Side-chain swaps in a minibinder against an archaeal nucleotidyltransferase domain

The target is an archaeal protein containing a polymerase beta nucleotidyltransferase domain.

Target sequence: MSRSSPIYQKSIQNLKSLIFETLNEENVTVILFGSRARGDFSRVSDIDIGILPGKNFDRKKLIFLKEKTEDLNIPYTVDVVDLSRVSEVFRNKALREGVVWKE

Starting binder, 78 residues: SREVRELVAKYLPDYSPEYREERYEAIMRILEKAIRKFDDRDAQVRMLTKFLADNNFSALSDEEIRELAKLLLDLAEQ

Here is the predicted structure of the unmutated complex.
């Protein structure tokens, strides 16, 4: 498939590993959403990650995750979005179109 | 830059021509990221070397990848 570049696939592997490691014991749903999930992305499109915190989620880990993704050795910008703080319309669209990575 | 593009083409020949521009753009973004993140040249070289190794496009040896990273960073700073 033309949109499954080797660099993107390796970057996604690295990003998933970072997320699972950082949020391993947390009650949280993580999705890939936006253009990368829909398939209508460009080479410069961000990687949109949605976080939906559950009960007792340590919100300092969200800050920590954002910092770690900025330091990740990948050539893409990662946009980490707290889906509990967006409009219901936005959240429902993200959940509907997204690919679940963790729940 | 033009010099970086030529170096990439010479030492990282394209396994997948359809991704040639994405490869160049990715390398340029990692170069920029390394320079912005570290003042220390050795740290910049380590970051770029790891990226190139993780995405070993032409099966270069580890030593060859490190030398390529040094050359790319030298060109980018000019």
């Amino acid at each position: 498939m033309s949109r499954s570049s080797p660099i993107y696939q390796k970057s996604i592997q690295n990003l998933k590993s970072l997320i699972f490691e950082t949020l391993n014991e947390e009650n949280v749903t993580v999705i890939l959403f936006g253009s990368r999930a829909r398939g209508d992305f460009s080479r410069v499109s961000d990687i949109d990650i949605g976080i939906l915190p559950g009960k007792n989620f340590d919100r300092k880990k969200l800050i920590f995750l954002k910092e770690k993704t900025e330091d990740l050795n990948i050539p893409y910008t990662v946009d980490v979005v707290d889906l509990s703080r967006v409009s219901e319309v936005f959240r429902n669209k993200a959940l509907r179109e997204g690919v679940v990575w963790k729940e | 830059s033009r010099e970086v593009r030529e170096l990439v083409a010479k030492y990282l020949p394209d396994y997948s021509p359809e991704y040639r521009e994405e490869r160049y753009e990715a390398i340029m973004r990692i170069l920029e990221k390394a320079i912005r993140k570290f003042d220390d040249r050795d740290a910049q070289v380590r970051m770029l070397t790891k990226f190139l190794a993780d995405n070993n496009f032409s099966a270069l040896s580890d030593e060859e990848i490190r030398e390529l990273a040094k050359l790319l960073l030298d060109l980018a700073e000019q």

The site on the target combines nonpolar side chains (P6, I7, V44, I74, P75), charged ones (K10, R43, D71), polar ones (S5, N73, Y76) and accessible backbone from E70 to P75. The binder meets it mainly with helices 2 and 3. All structures and effects on binding here are computed estimates, untested by experiment. Each variant is compared with the parent sequence, meaning the best design so far, and its swaps are kept only if it comes out ahead.

Problem: What does E22Y+F51N+D54P do, across helices 2 and 3?

Solution: It is predicted to be very harmful. In the parent, E22 hydrogen-bonds to target S5 and Y76, F51 rests on target I7 and P75, and D54 meets target K10. The variant cannot be placed reliably. Lost hydrogen bonds, a missing aromatic ring or a proline straining helix 3 could each contribute.

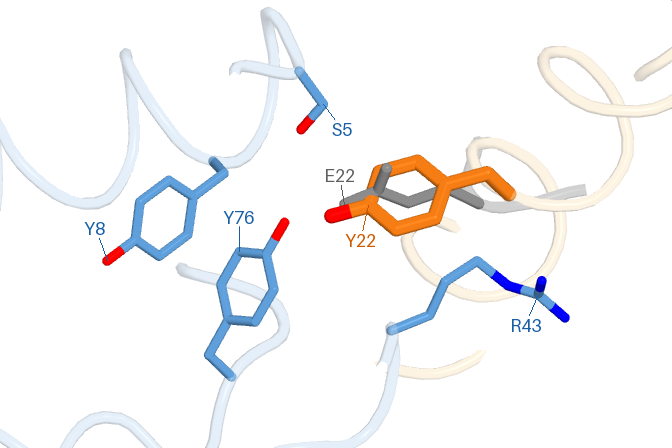
E22Y laid onto the parent's pose near target S5, Y8, R43 and Y76, with the old side chain gray, the new one orange and target residues blue. Each close-up shows one of several predicted models, with close polar atoms joined by dashes; the text follows the consensus of the predictions, so the two can differ.

Problem: How does E21R+R29A, on helix 2, fare?

Solution: It comes out about level in the prediction and is not kept. R21 brings a like charge near target R43, while A29 still touches target P75 but gives up arginine's hydrogen bond to that backbone. Binder F57 also leaves target I7. The contacts do not explain why these changes cost so little.

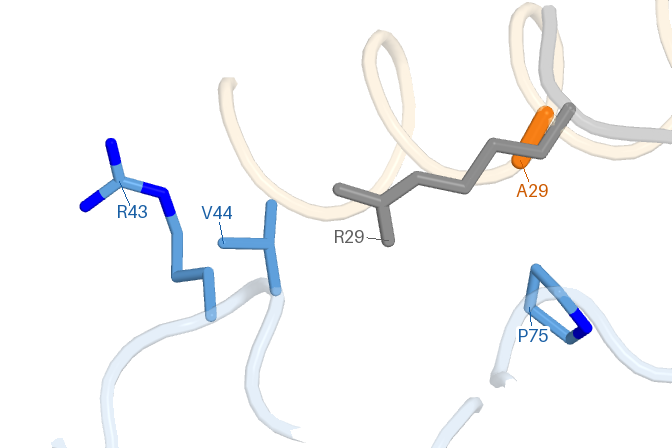
R29A with target R43, V44 and P75.

Problem: What follows from M47Q+L68F, in helices 3 and 4?

Solution: This variant comes out ahead in the prediction and becomes the parent sequence. Q47 retains methionine's backbone hydrogen bond and packing with target N73, and its amide adds a side-chain hydrogen bond. Binder K33 loses its bond to target E70, and K37 its packing against target D71. Since F68 makes no lasting target contact, Q47 is the likelier contributor, although neither swap is tried alone.

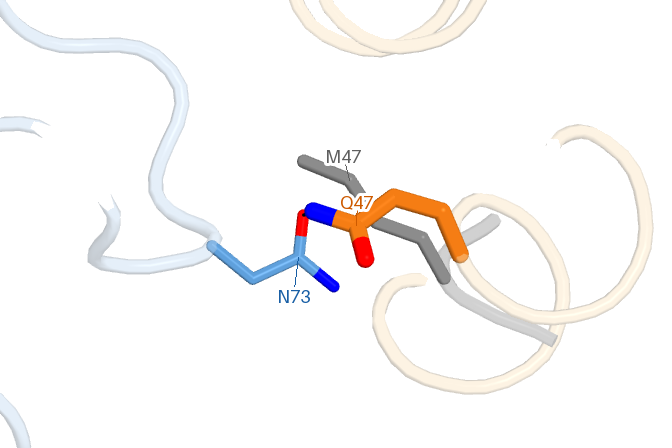
M47Q beside target N73.

Problem: What is the effect of E21T+E25Q on helix 2?

Solution: The pair is predicted to be harmful. T21 lies against target R43 as glutamate does, but neutral Q25 loses the salt bridge to that arginine and only grazes it and target V44. The missing charge pair is the probable cost.

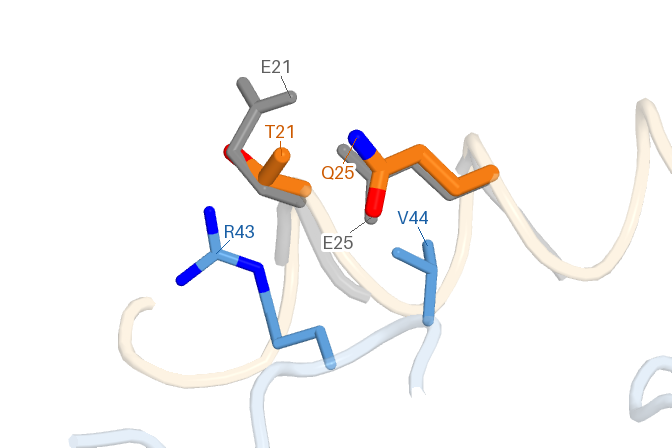
E21T+E25Q with target R43 and V44.

Problem: Where does E25D+I30E, also on helix 2, leave the design?

Solution: Far behind in the prediction, with no dependable placement. D25 shortens the acid that pairs with target R43. E30 puts a charge where isoleucine covers target I74 and P75, and burying a carboxylate against nonpolar groups is plausibly the larger penalty.

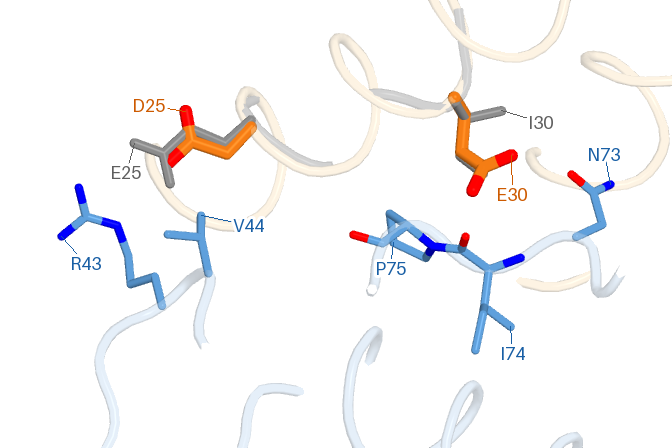
E25D+I30E laid onto the parent's pose, with target R43, V44, N73, I74 and P75.

Problem: What about E25D+I30V+D54L, spanning helices 2 and 3?

Solution: The prediction puts it far behind. D25 preserves the salt bridge to target R43, but the smaller V30 loses target I74 and reaches only P75. L54 trades packing against target K10 for a backbone hydrogen bond. Binder R29 gains a bond to the backbone of target V44, while Q47 loses its side-chain bond to target N73. Thinner packing at position 30 may be part of the cause.

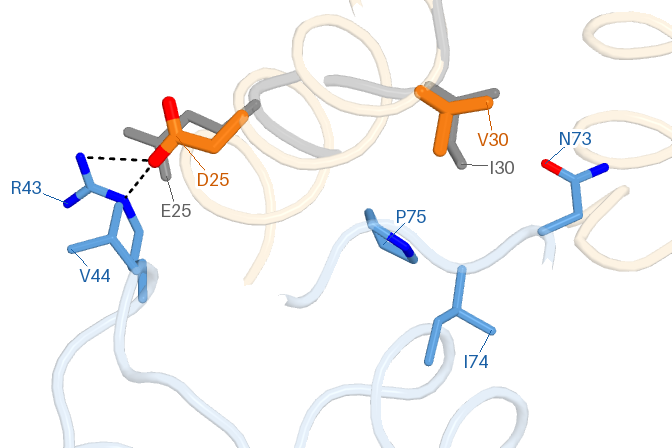
E25D+I30V with target R43, V44, N73, I74 and P75.

Problem: How does Y19K+D54P+F57L perform, in helix 2, helix 3 and the following loop?

Solution: It is predicted to be strongly harmful. The parent's Y19 lies along target S4, S5 and P6 and hydrogen-bonds to the S4 backbone. F57 also meets target P6, and D54 meets target K10. The variant's position is uncertain, but it removes both rings around P6 and may distort helix 3.

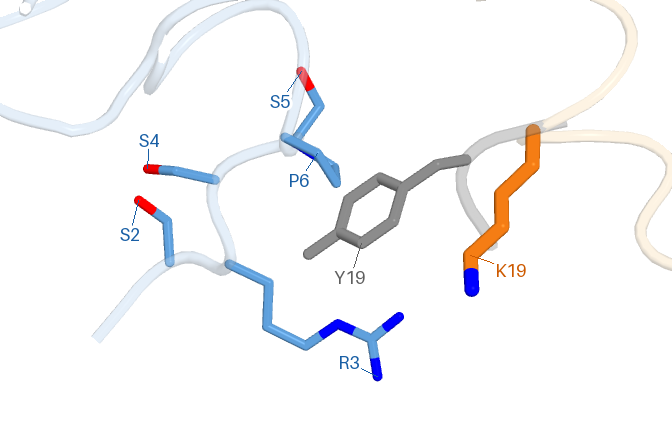
Y19K with target S2 through P6.

Problem: What happens with E22P+R29L, within helix 2?

Solution: The variant comes out far behind in the prediction. L29 keeps arginine's contact with target P75. P22 still touches target R43 but loses the hydrogen bonds to target S5 and Y76, and binder Y19 leaves target S4. Proline, which also interrupts helical hydrogen bonding, is the likelier culprit.

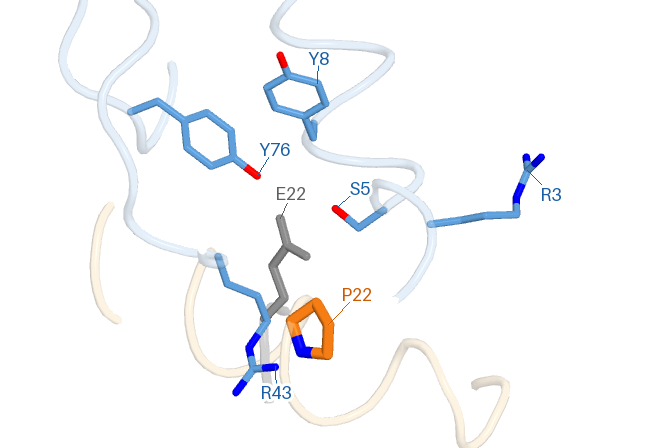
E22P with target R3, S5, Y8, R43 and Y76.

Problem: And P17E+E22D, on the same helix?

Solution: These swaps are predicted to be harmless but bring no clear gain, so the parent stays. Position 17 has no lasting target contact either way. The shorter D22 keeps the hydrogen bond to target S5 and the contact with target R43, while losing target Y76. Binder Y19 again leaves target S4, which suggests that the Y76 and S4 contacts are dispensable.

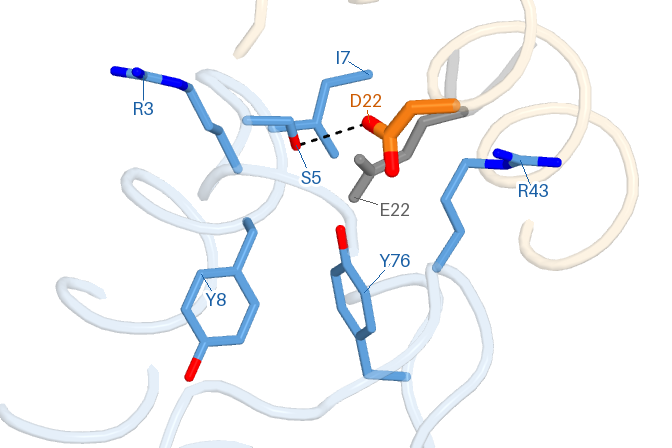
E22D with target R3, S5, I7, Y8, R43 and Y76.

Problem: What comes of R23H+F51L+F57L, in helix 2, helix 3 and the loop?

Solution: It falls far behind in the prediction and finds no reliable fit. In the parent, R23 and F51 both touch target I7, F51 also covers target P75, and F57 meets target P6. Leucine is hydrophobic but may lack the breadth of phenylalanine, and histidine has less reach than arginine.

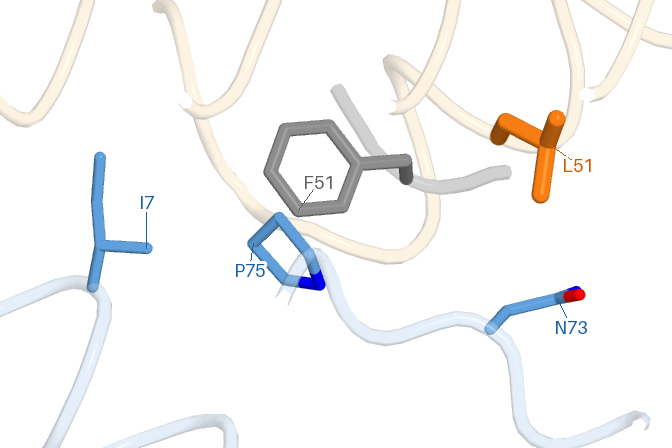
F51L with target I7, N73 and P75.

Problem: How does E25R+A26M+N55M, on helices 2 and 3, compare?

Solution: It is predicted to be very harmful, and its placement is unresolved. R25 replaces the acid paired with target R43 by a like charge. M26 adds bulk where alanine fits against target I7 and P75, and M55 alters another neighbor of that I7. Repulsion and crowding are both plausible.

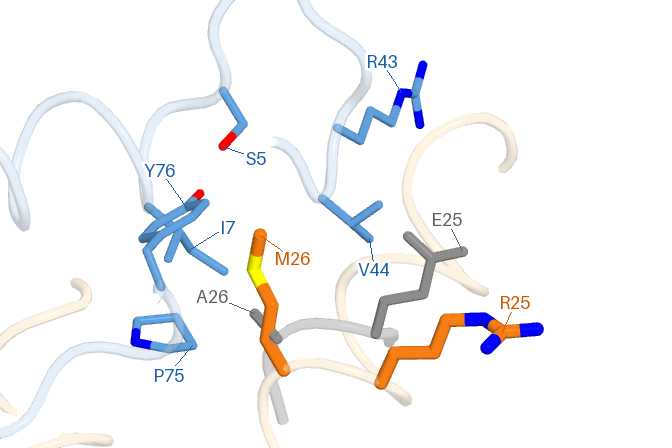
E25R+A26M with target S5, I7, R43, V44, P75 and Y76.

Problem: What does E25Q+Q47I do on those two helices?

Solution: This pair lands far behind in the prediction. Q25 loses the salt bridge with target R43, and nonpolar I47 retains only the backbone hydrogen bond to target N73. Weakening two separate polar anchors together probably explains the size of the drop.

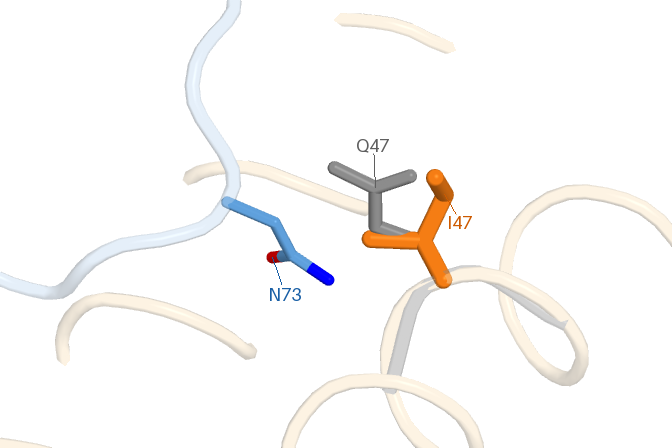
Q47I beside target N73.

Problem: How does E21L+E25I+F51L fare, again on helices 2 and 3?

Solution: It is predicted to be severely harmful, with no trustworthy bound arrangement. Both acids beside target R43 become nonpolar, and the ring over target I7 and P75 disappears. Hydrophobic side chains seem a poor substitute for the charge pair, though F51L may share the blame.

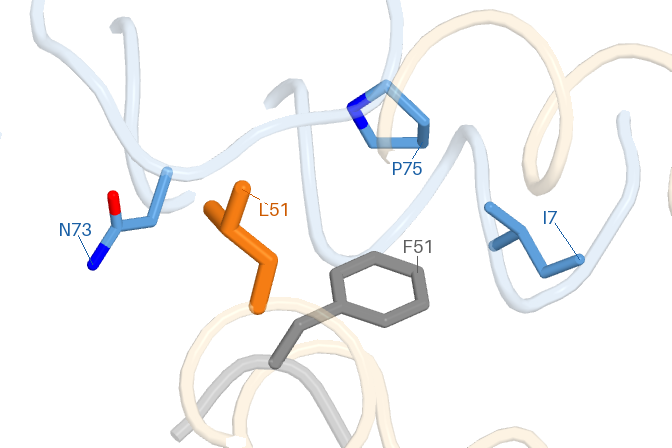
F51L near target I7, N73 and P75.

Problem: What results from Y19L+D54G+F57E, in helix 2, helix 3 and the loop?

Solution: The variant comes out behind in the prediction. L19 loses tyrosine's hold on target S4, S5 and P6, and G54, lacking a side chain, scarcely reaches target K10. E57 still meets target P6, but offers an acid to a nonpolar ring. Reduced coverage of this part of the site is a reasonable explanation.

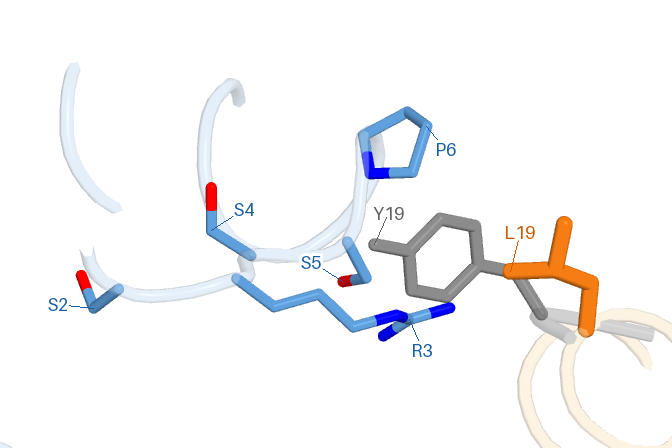
Y19L with target S2 through P6.

Problem: What about E25D+R29L+D40S, in helix 2 and the loop after it?

Solution: It is predicted to be helpful, and all three swaps enter the parent sequence. D25 keeps the salt bridge and now nestles against target R43 and V44. L29 spans target V44 and P75, where arginine lies against P75 alone. Position 40 has no lasting target contact. Closer packing around V44 seems to outweigh the loss of the E22 bond to target Y76 and of Q47 packing against target N73, though no swap is isolated.

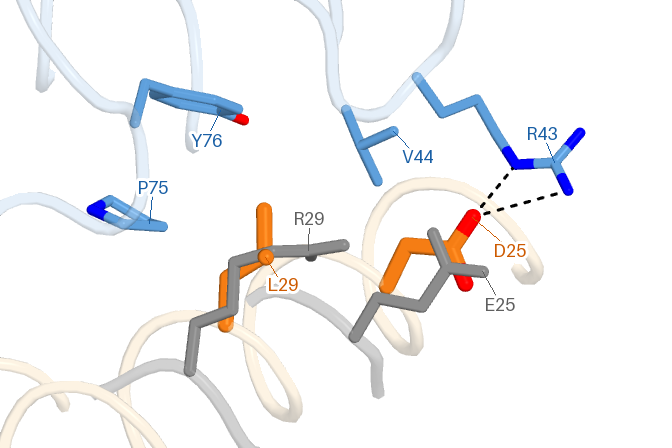
E25D+R29L with target R43, V44, P75 and Y76.

Problem: What is the effect of R20Q+L29A on helix 2?

Solution: The prediction places it behind. Position 20 stays clear of steady contact. A29 keeps target P75, but both it and D25 lose target V44. A new salt bridge from binder E18 to target R3 and a restored bond from E22 to target Y76 apparently do not compensate, supporting the value of covering V44.

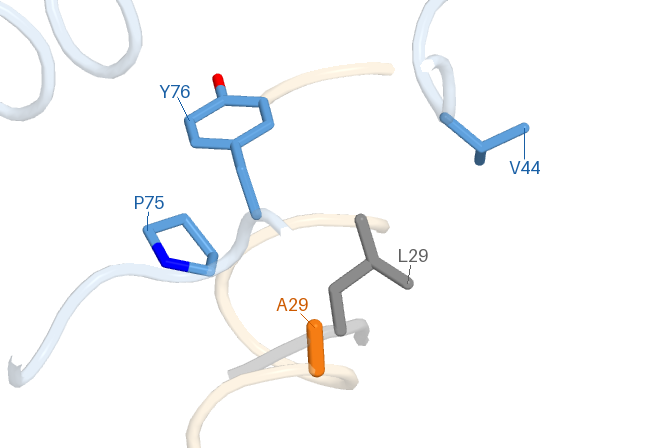
L29A with target V44, P75 and Y76.

Problem: How does Y19W+F51M, on helices 2 and 3, turn out?

Solution: It is predicted to be very harmful and cannot be positioned with confidence. Tryptophan may be too large where Y19 meets target S5 and P6, or flexible methionine may poorly replace the F51 ring against target I7, N73 and P75.

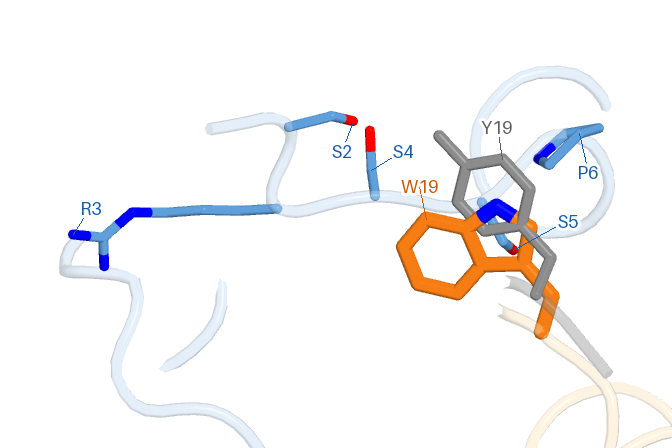
Y19W with target S2 through P6.

The best design carries E25D+R29L+D40S+M47Q+L68F. It comes out ahead of the start in the prediction, with a confidently modeled interface.

Final sequence: SREVRELVAKYLPDYSPEYREERYDAIMLILEKAIRKFDSRDAQVRQLTKFLADNNFSALSDEEIREFAKLLLDLAEQ

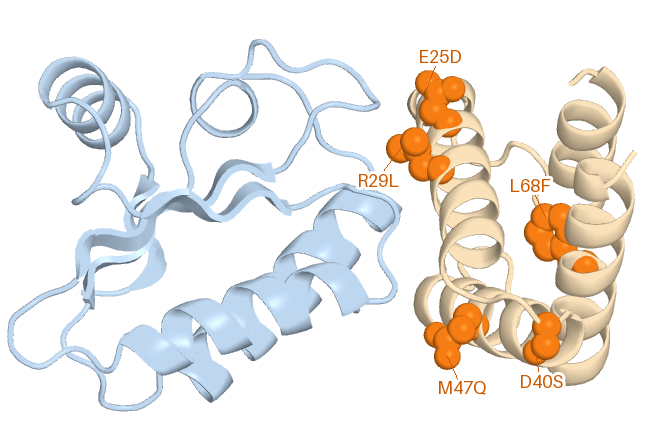
The whole final complex, with the target pale blue, the binder pale orange and side chains that differ from the start as orange spheres.

The predictions favor a binder with a closely fitted nonpolar center: small A26 and aromatic F51 against target I7 and P75, I30 against target I74 and P75, and L29 reaching target V44. The rings of binder Y19 and F57 cover target P6. Around that center, they favor an acid at position 25 for target R43, glutamate or aspartate at 22 for target S5, and glutamine at 47 beside target N73, although only its backbone bond persists in the final model. Binder K33 and K37, never swapped, engage the target's backbone and its D71.

Because every variant combines swaps, these preferences are inferences. The predictions argue against prolines at binder positions 22 and 54, a neutral or positive residue at 25, bulk at 26, a charged or smaller residue at 30, and replacing Y19 or F51. A swap in a losing variant can still be worth revisiting: E25D and R29L each appear in variants predicted to be far behind, yet both belong to the best design.